Our target is a viral A-type inclusion protein from Sphingobacteriaceae, or possibly one domain of it, and our binder is an 82-residue minibinder.

Target sequence: MMKNKSYLILAGLMLSFAACKDPKKDEKALESEVMNLHEKVMTDGETAMQNKMKLDTLILKKDSIKTAFPNLDTSAENKNMRKLSSEIVQADDTMSDWMHNYNPDFSGKSHQQIMDYLDQQKQKVSAINNQYDAVIKTSNQYLLKFKKK

Starting design: PSSPEDEAELARQVEIVKEEIRAAPEAGGEQKAIFHIFRRLPILYKRFPDRADVLVALGEELVEATGGKGKNFLWFFLRSVQ

Here is the predicted structure of the unmutated complex.
Amino acid sequence: MMKNKSYLILAGLMLSFAACKDPKKDEKALESEVMNLHEKVMTDGETAMQNKMKLDTLILKKDSIKTAFPNLDTSAENKNMRKLSSEIVQADDTMSDWMHNYNPDFSGKSHQQIMDYLDQQKQKVSAINNQYDAVIKTSNQYLLKFKKK
Amino acid sequence: PSSPEDEAELARQVEIVKEEIRAAPEAGGEQKAIFHIFRRLPILYKRFPDRADVLVALGEELVEATGGKGKNFLWFFLRSVQ
């Protein structure tokens, strides 16, 4: 029965070795997912800002809009354009705040603490991505109204 | 390799960014103004991908000019050019 103790030690070591997968690899993969979402959101932010500039220009050119589209309620349209421009600002503010508060220093954190943090950041940047997608889609559709044929 | 025209355009864009950061504390909304200025770095990197050295140096100058306030925005840029 002396070899039973050796089997338990070896089995415990083998289970510990099998359980000791590379946690740094999992952390790096999740961090890459977060950073990929961040890069997409930065690209979407460029598009959103271009749309905001177009909306703000139309707001300033109310008289030209009335001339080009005489049946349009320009007061109602300016209200709609200000709302869309504000929604783009809100997306930008959320992105700015997230980047400002992101903490890349994991010193002293456990593997689980790092994974929980990165998963939380993934959820936050995914929500920002959805916010940008929504305001871009809505502002693109709205801006089509003012294209001349 | 960059052309003389590309180098002149990059230098012009770098100067525009520097002028914007000098005005930022006067504009208020300091974090938002800084964010919009640092957003220019990845845009310029897309146009001049072989000149990350100039854009990194610019980003470091911007962090110094803002008293360290832009350092997270620079961190994201440095990661993106790796």

Nothing here is measured: the structures are predicted, and every effect comes from comparing those predictions.

The binder meets a mostly helical surface with two of its own helices. On helix 2, F35 lies against the target's M95, S96 and M99, while K32, R39 and K46 form salt bridges with the target's D93, D92 and E46. On helix 4, the binder's F73, W75 and F76 cover a patch that includes the target's M35, M99 and Y102, with N72 and R79 adding polar contacts.

Each design mutates the best one so far, which we call the parent.

## Design 1: I43M

With I43M, predicted binding comes out about equal to the parent's. This helix 2 isoleucine rests against the target's E46, and methionine does the same. A longer, flexible chain apparently finds nothing more to hold, so we keep the parent.

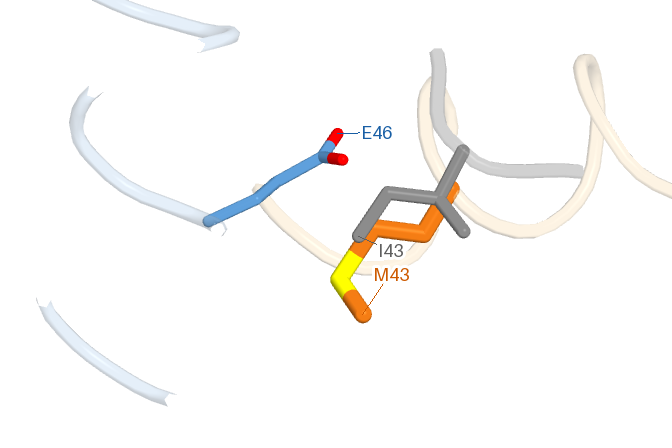
I43M beside the target's E46, with the old side chain in gray, the new one in orange and target residues in blue. In every panel, a dashed line is a polar contact in that particular model; the text follows the consensus of the predictions, so the two can differ.

## Design 2: F76W

The modeled complex suggests that F76W loosens binding. On helix 4, F76 nestles among the target's M35, H38, W98, M99 and Y102. Tryptophan keeps these neighbors and adds a hydrogen bond to M99's backbone, but the binder's N72 loses its own bond there. Perhaps the larger ring disturbs a close fit, and we drop it.

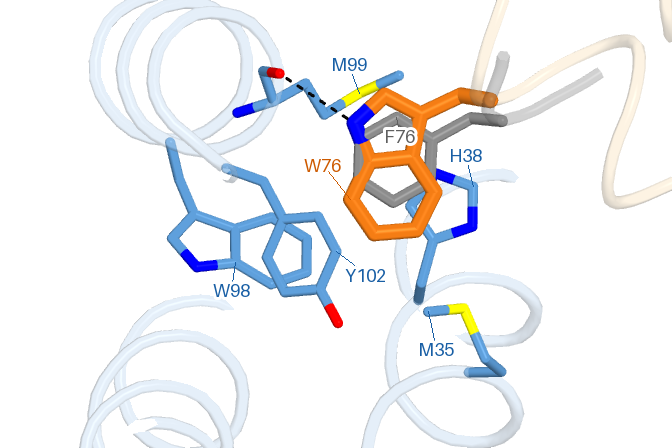
F76W among the target's M35, H38, W98, M99 and Y102.

## Design 3: F35W/F76Y

F35W/F76Y is predicted to weaken binding greatly. Both phenylalanines reach the target's M99, one from each helix, and with both enlarged the binder has no reliable placement. Crowding is plausible, but we cannot tell which mutation is responsible. Neither stays.

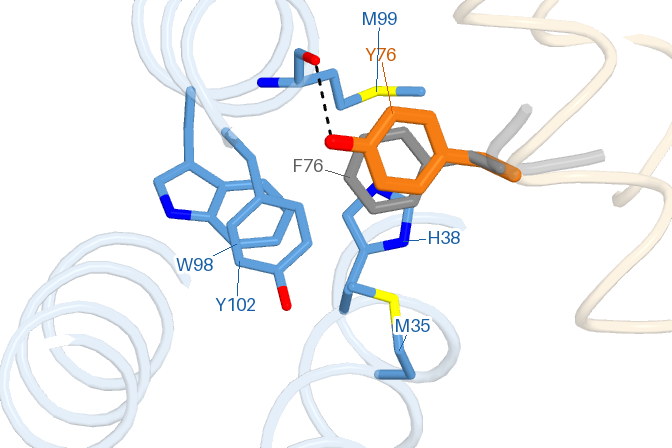
F76Y with the target's M35, H38, W98, M99 and Y102.

## Design 4: W75I

Adding W75I should make binding much weaker. The tryptophan on helix 4 spans the target's M35 and the loop residues Y102 and P104, whereas isoleucine only grazes P104. Being hydrophobic seems insufficient here without a broad ring's reach, so W75 remains.

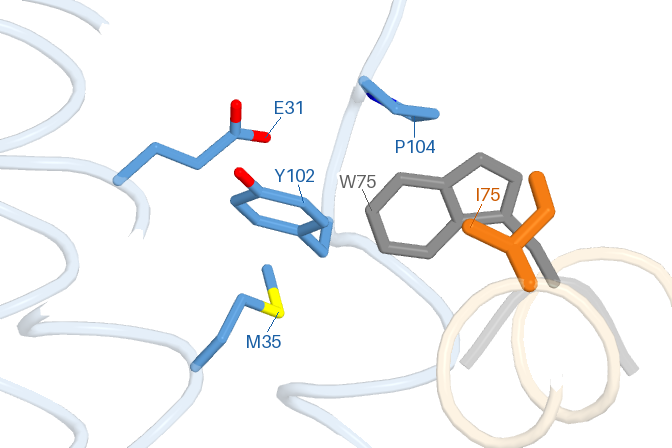
W75I near the target's E31, M35, Y102 and P104.

## Design 5: F76N

The prediction classes F76N as strongly affinity-reducing. We lose the ring that sits among the target's methionines and aromatics, and no trustworthy arrangement of the complex emerges. A small polar amide is probably a poor partner for that largely nonpolar pocket. We keep F76.

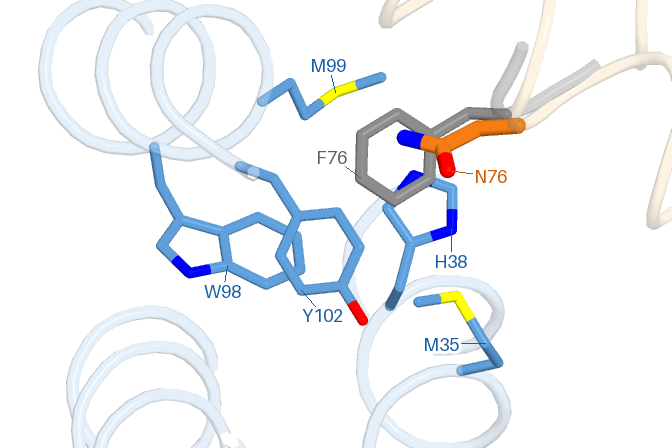
F76N, laid onto the parent's pose, with the target's M35, H38, W98, M99 and Y102.

## Design 6: K32R/F35Q

With K32R/F35Q, computed binding comes out weaker than the parent's. On helix 2, arginine preserves the salt bridge to the target's D93, but glutamine touches only S96, giving up M95 and M99. Lost hydrophobic contact is a likely cost, though this pair alone cannot prove it. The parent stands.

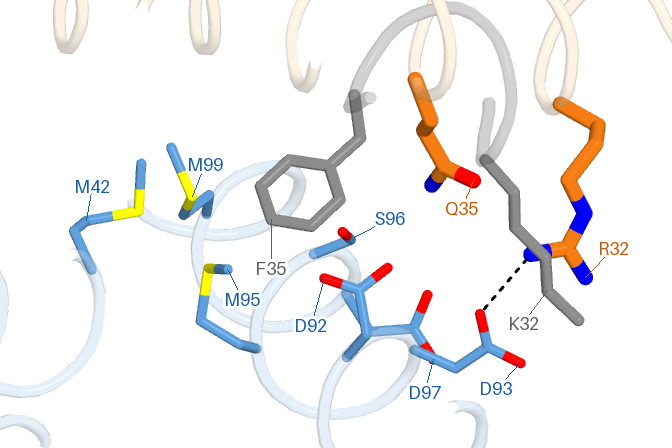
K32R/F35Q facing the target's M42, D92, D93, M95, S96, D97 and M99.

## Design 7: Q31S/N72I

The modeled complex suggests that Q31S/N72I does little to binding. Serine on helix 2 gives up glutamine's hydrogen bonds to the target's S96 and D97. On helix 4, isoleucine trades asparagine's bonds to the backbone of the target's M99, H100 and Y102 for contact with M99 and P104. New packing may offset the lost bonds, but with no net gain we keep the parent.

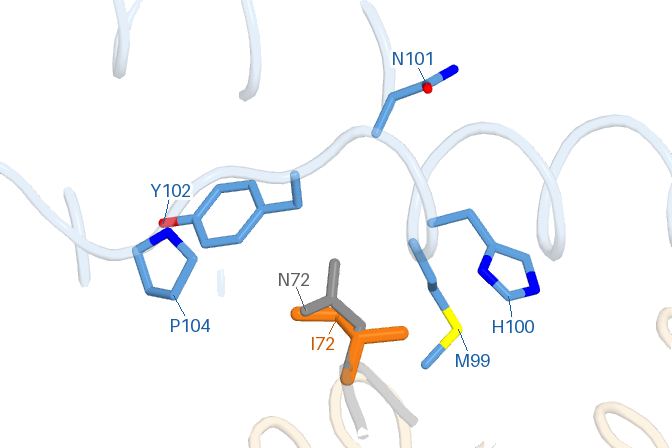
N72I beside the target's M99, H100, N101, Y102 and P104.

## Design 8: K32R

K32R alone is predicted to leave binding essentially unchanged. Arginine pairs with the target's D93, as lysine does, and also leans on V89. Either positive side chain seems to serve, which points to F35Q as the liability in design 6. We stay with lysine.

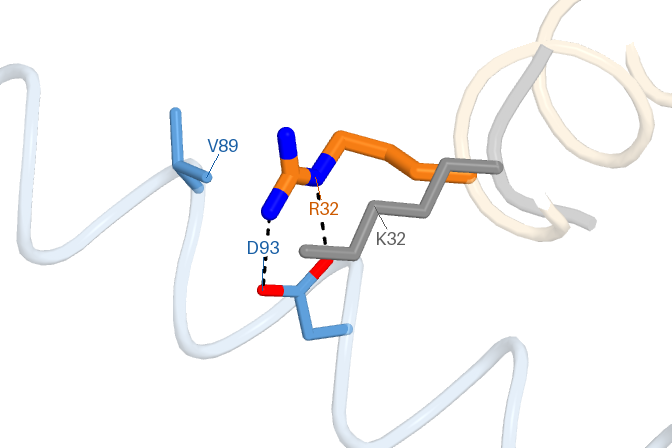
K32R with the target's V89 and D93.

## Design 9: Q31E/F77L

Adding Q31E/F77L should make binding tighter. Yet glutamate abandons glutamine's contacts with the target's S96, D97 and H100, and position 77 on helix 4 has no lasting target contact before or after. Elsewhere, the binder's F35 gains the target's D92, and its R39 reaches M42 and the backbone of G45, while K46 loses its salt bridge to the target's E46.

The mutated residues' own contacts don't explain the gain, and we cannot credit either separately. Both go into the new parent.

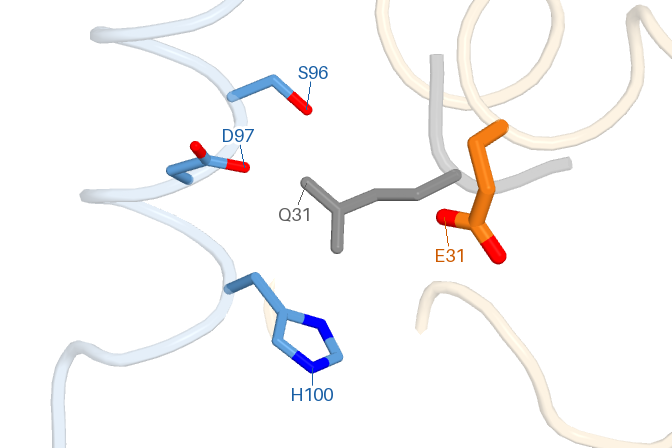
Q31E near the target's S96, D97 and H100.

## Design 10: P42F

P42F ranks as affinity-enhancing in the prediction. The proline on helix 2 makes no consistent target contact, while phenylalanine lies against the target's E39 and M42. The binder's S80 also gains a hydrogen bond to E39, although its R39 lets go of the target's E46.

The ring probably helps by covering unused surface, and removing proline may also steady the helix. We carry P42F forward in the parent.

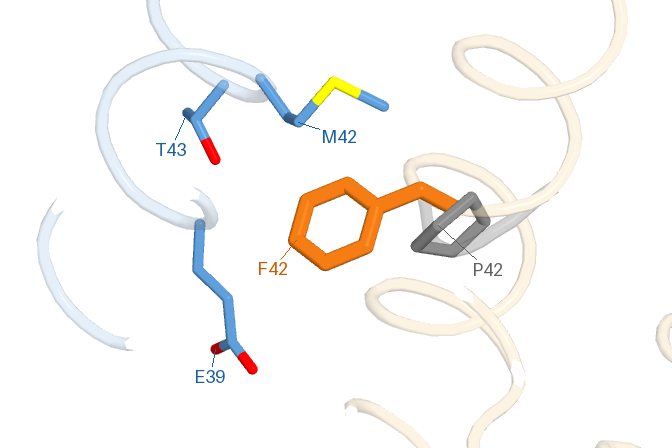
P42F beside the target's E39, M42 and T43.

## Design 11: F76L/S80L

With F76L/S80L, predicted binding comes out weaker than the parent's. L76 keeps phenylalanine's neighbors, while L80, farther along helix 4, swaps the hydrogen bond to the target's E39 for packing against H38 and E39. A less well-filled pocket or the lost bond could be the cost. We take neither mutation.

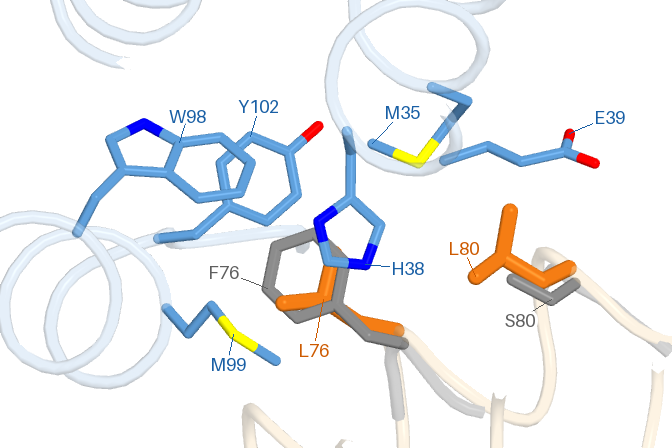
F76L/S80L with the target's M35, H38, E39, W98, M99 and Y102.

## Design 12: K32R/R79Y

The modeled complex suggests that K32R/R79Y makes little difference to binding. Position 32 again keeps its salt bridge. On helix 4, tyrosine loses arginine's salt bridge to the target's E31 but rests against both E31 and M35. That charge pair appears replaceable, and the parent stays.

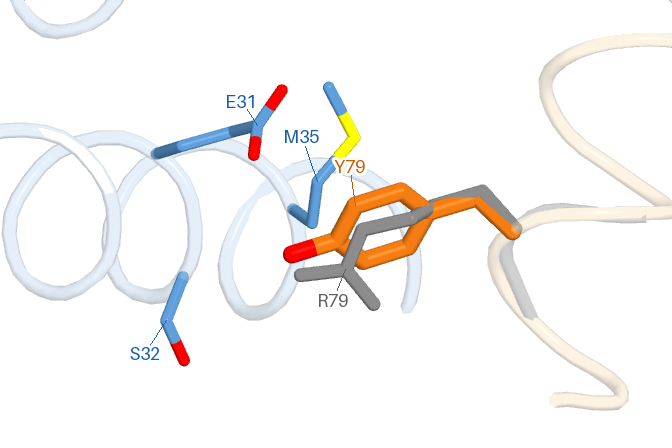
R79Y near the target's E31, S32 and M35.

## Design 13: Q82E

Q82E is expected to leave binding about where it is. Neither glutamine nor glutamate at the binder's tail end holds on to the target, so the added charge has no evident partner. We leave it out.

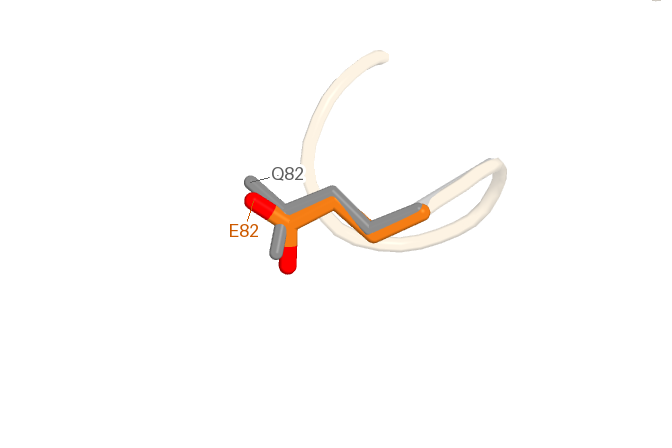
Q82E, with no target residue close enough to draw.

## Design 14: F73L/F76Y

Adding F73L/F76Y should make binding weaker. On helix 4, position 73 shifts from the target's S96 and M99 to M99 and H100. Y76 keeps phenylalanine's neighbors, but its hydroxyl gains no hydrogen bond, and the binder's N72 loses its bond to M99. The hydroxyl or the missing ring at 73 could be to blame, and we keep both phenylalanines.

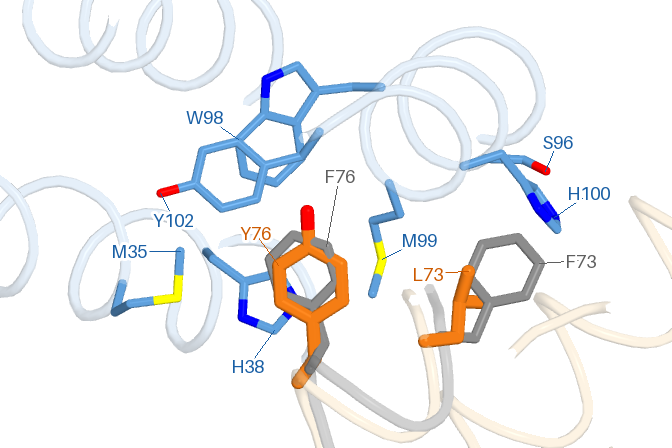
F73L/F76Y among the target's M35, H38, S96, W98, M99, H100 and Y102.

## Design 15: F35K

By prediction, F35K is strongly affinity-reducing. Phenylalanine covers the target's D92, M95, S96 and M99, but lysine keeps only S96 and forms a salt bridge with D93, while the binder's K32 loses that same partner. As with glutamine, the methionines are abandoned, and a relocated salt bridge apparently cannot compensate. F35 stays.

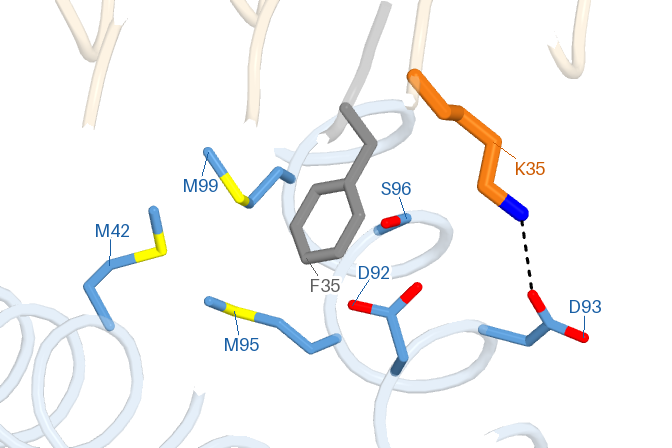
F35K facing the target's M42, D92, D93, M95, S96 and M99.

## Design 16: W75F/F76L

With W75F/F76L, modeled binding comes out weaker than the parent's. F75 holds the target's Y102 and P104 but no longer reaches M35. L76 keeps the same neighbors, while the binder's N72 again loses its bond to M99. Both side chains shrink, so thinner packing is a reasonable guess, though we cannot divide the blame. The parent stands.

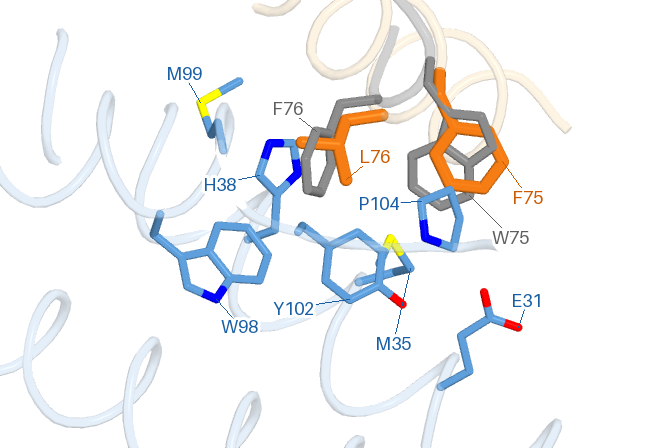
W75F/F76L with the target's E31, M35, H38, W98, M99, Y102 and P104.

## What this target wants

Our best is design 10, which carries Q31E/P42F/F77L. Its interface is modeled with confidence, and it is predicted to bind far better than the start.

Final design: PSSPEDEAELARQVEIVKEEIRAAPEAGGEEKAIFHIFRRLFILYKRFPDRADVLVALGEELVEATGGKGKNFLWFLLRSVQ

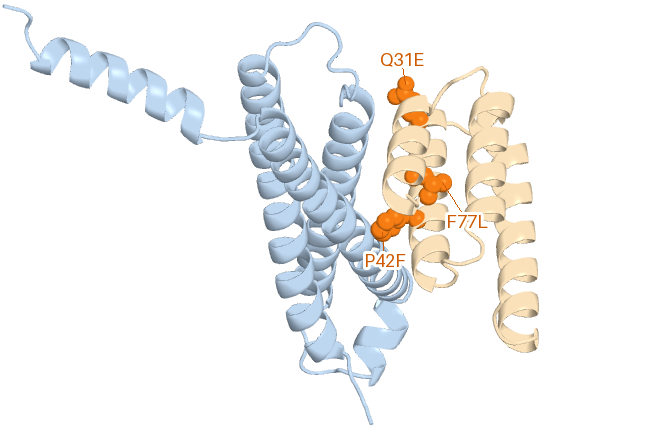
The whole final complex, with the target in pale blue, the binder in pale orange and the side chains that differ from the start as orange spheres.

The predictions favor an aromatic core on the binder: F35 against the target's M95 and M99, W75 spanning its M35, Y102 and P104, and F76 in the pocket beside W98. F42 extends that coverage to the target's E39 and M42. They also favor Q31E/F77L as a pair, for reasons that remain unclear.

Around this core, the binder's positive side chains meet target acids, with lysine or arginine at 32 facing D93 and R39 facing D92. Binder positions 43, 79 and 82 tolerate the substitutions tried.

The predictions argue against polar or charged residues at binder position 35, shrinking W75, and replacing F76, where every design with a substitute fares worse, even when it touches the same target residues.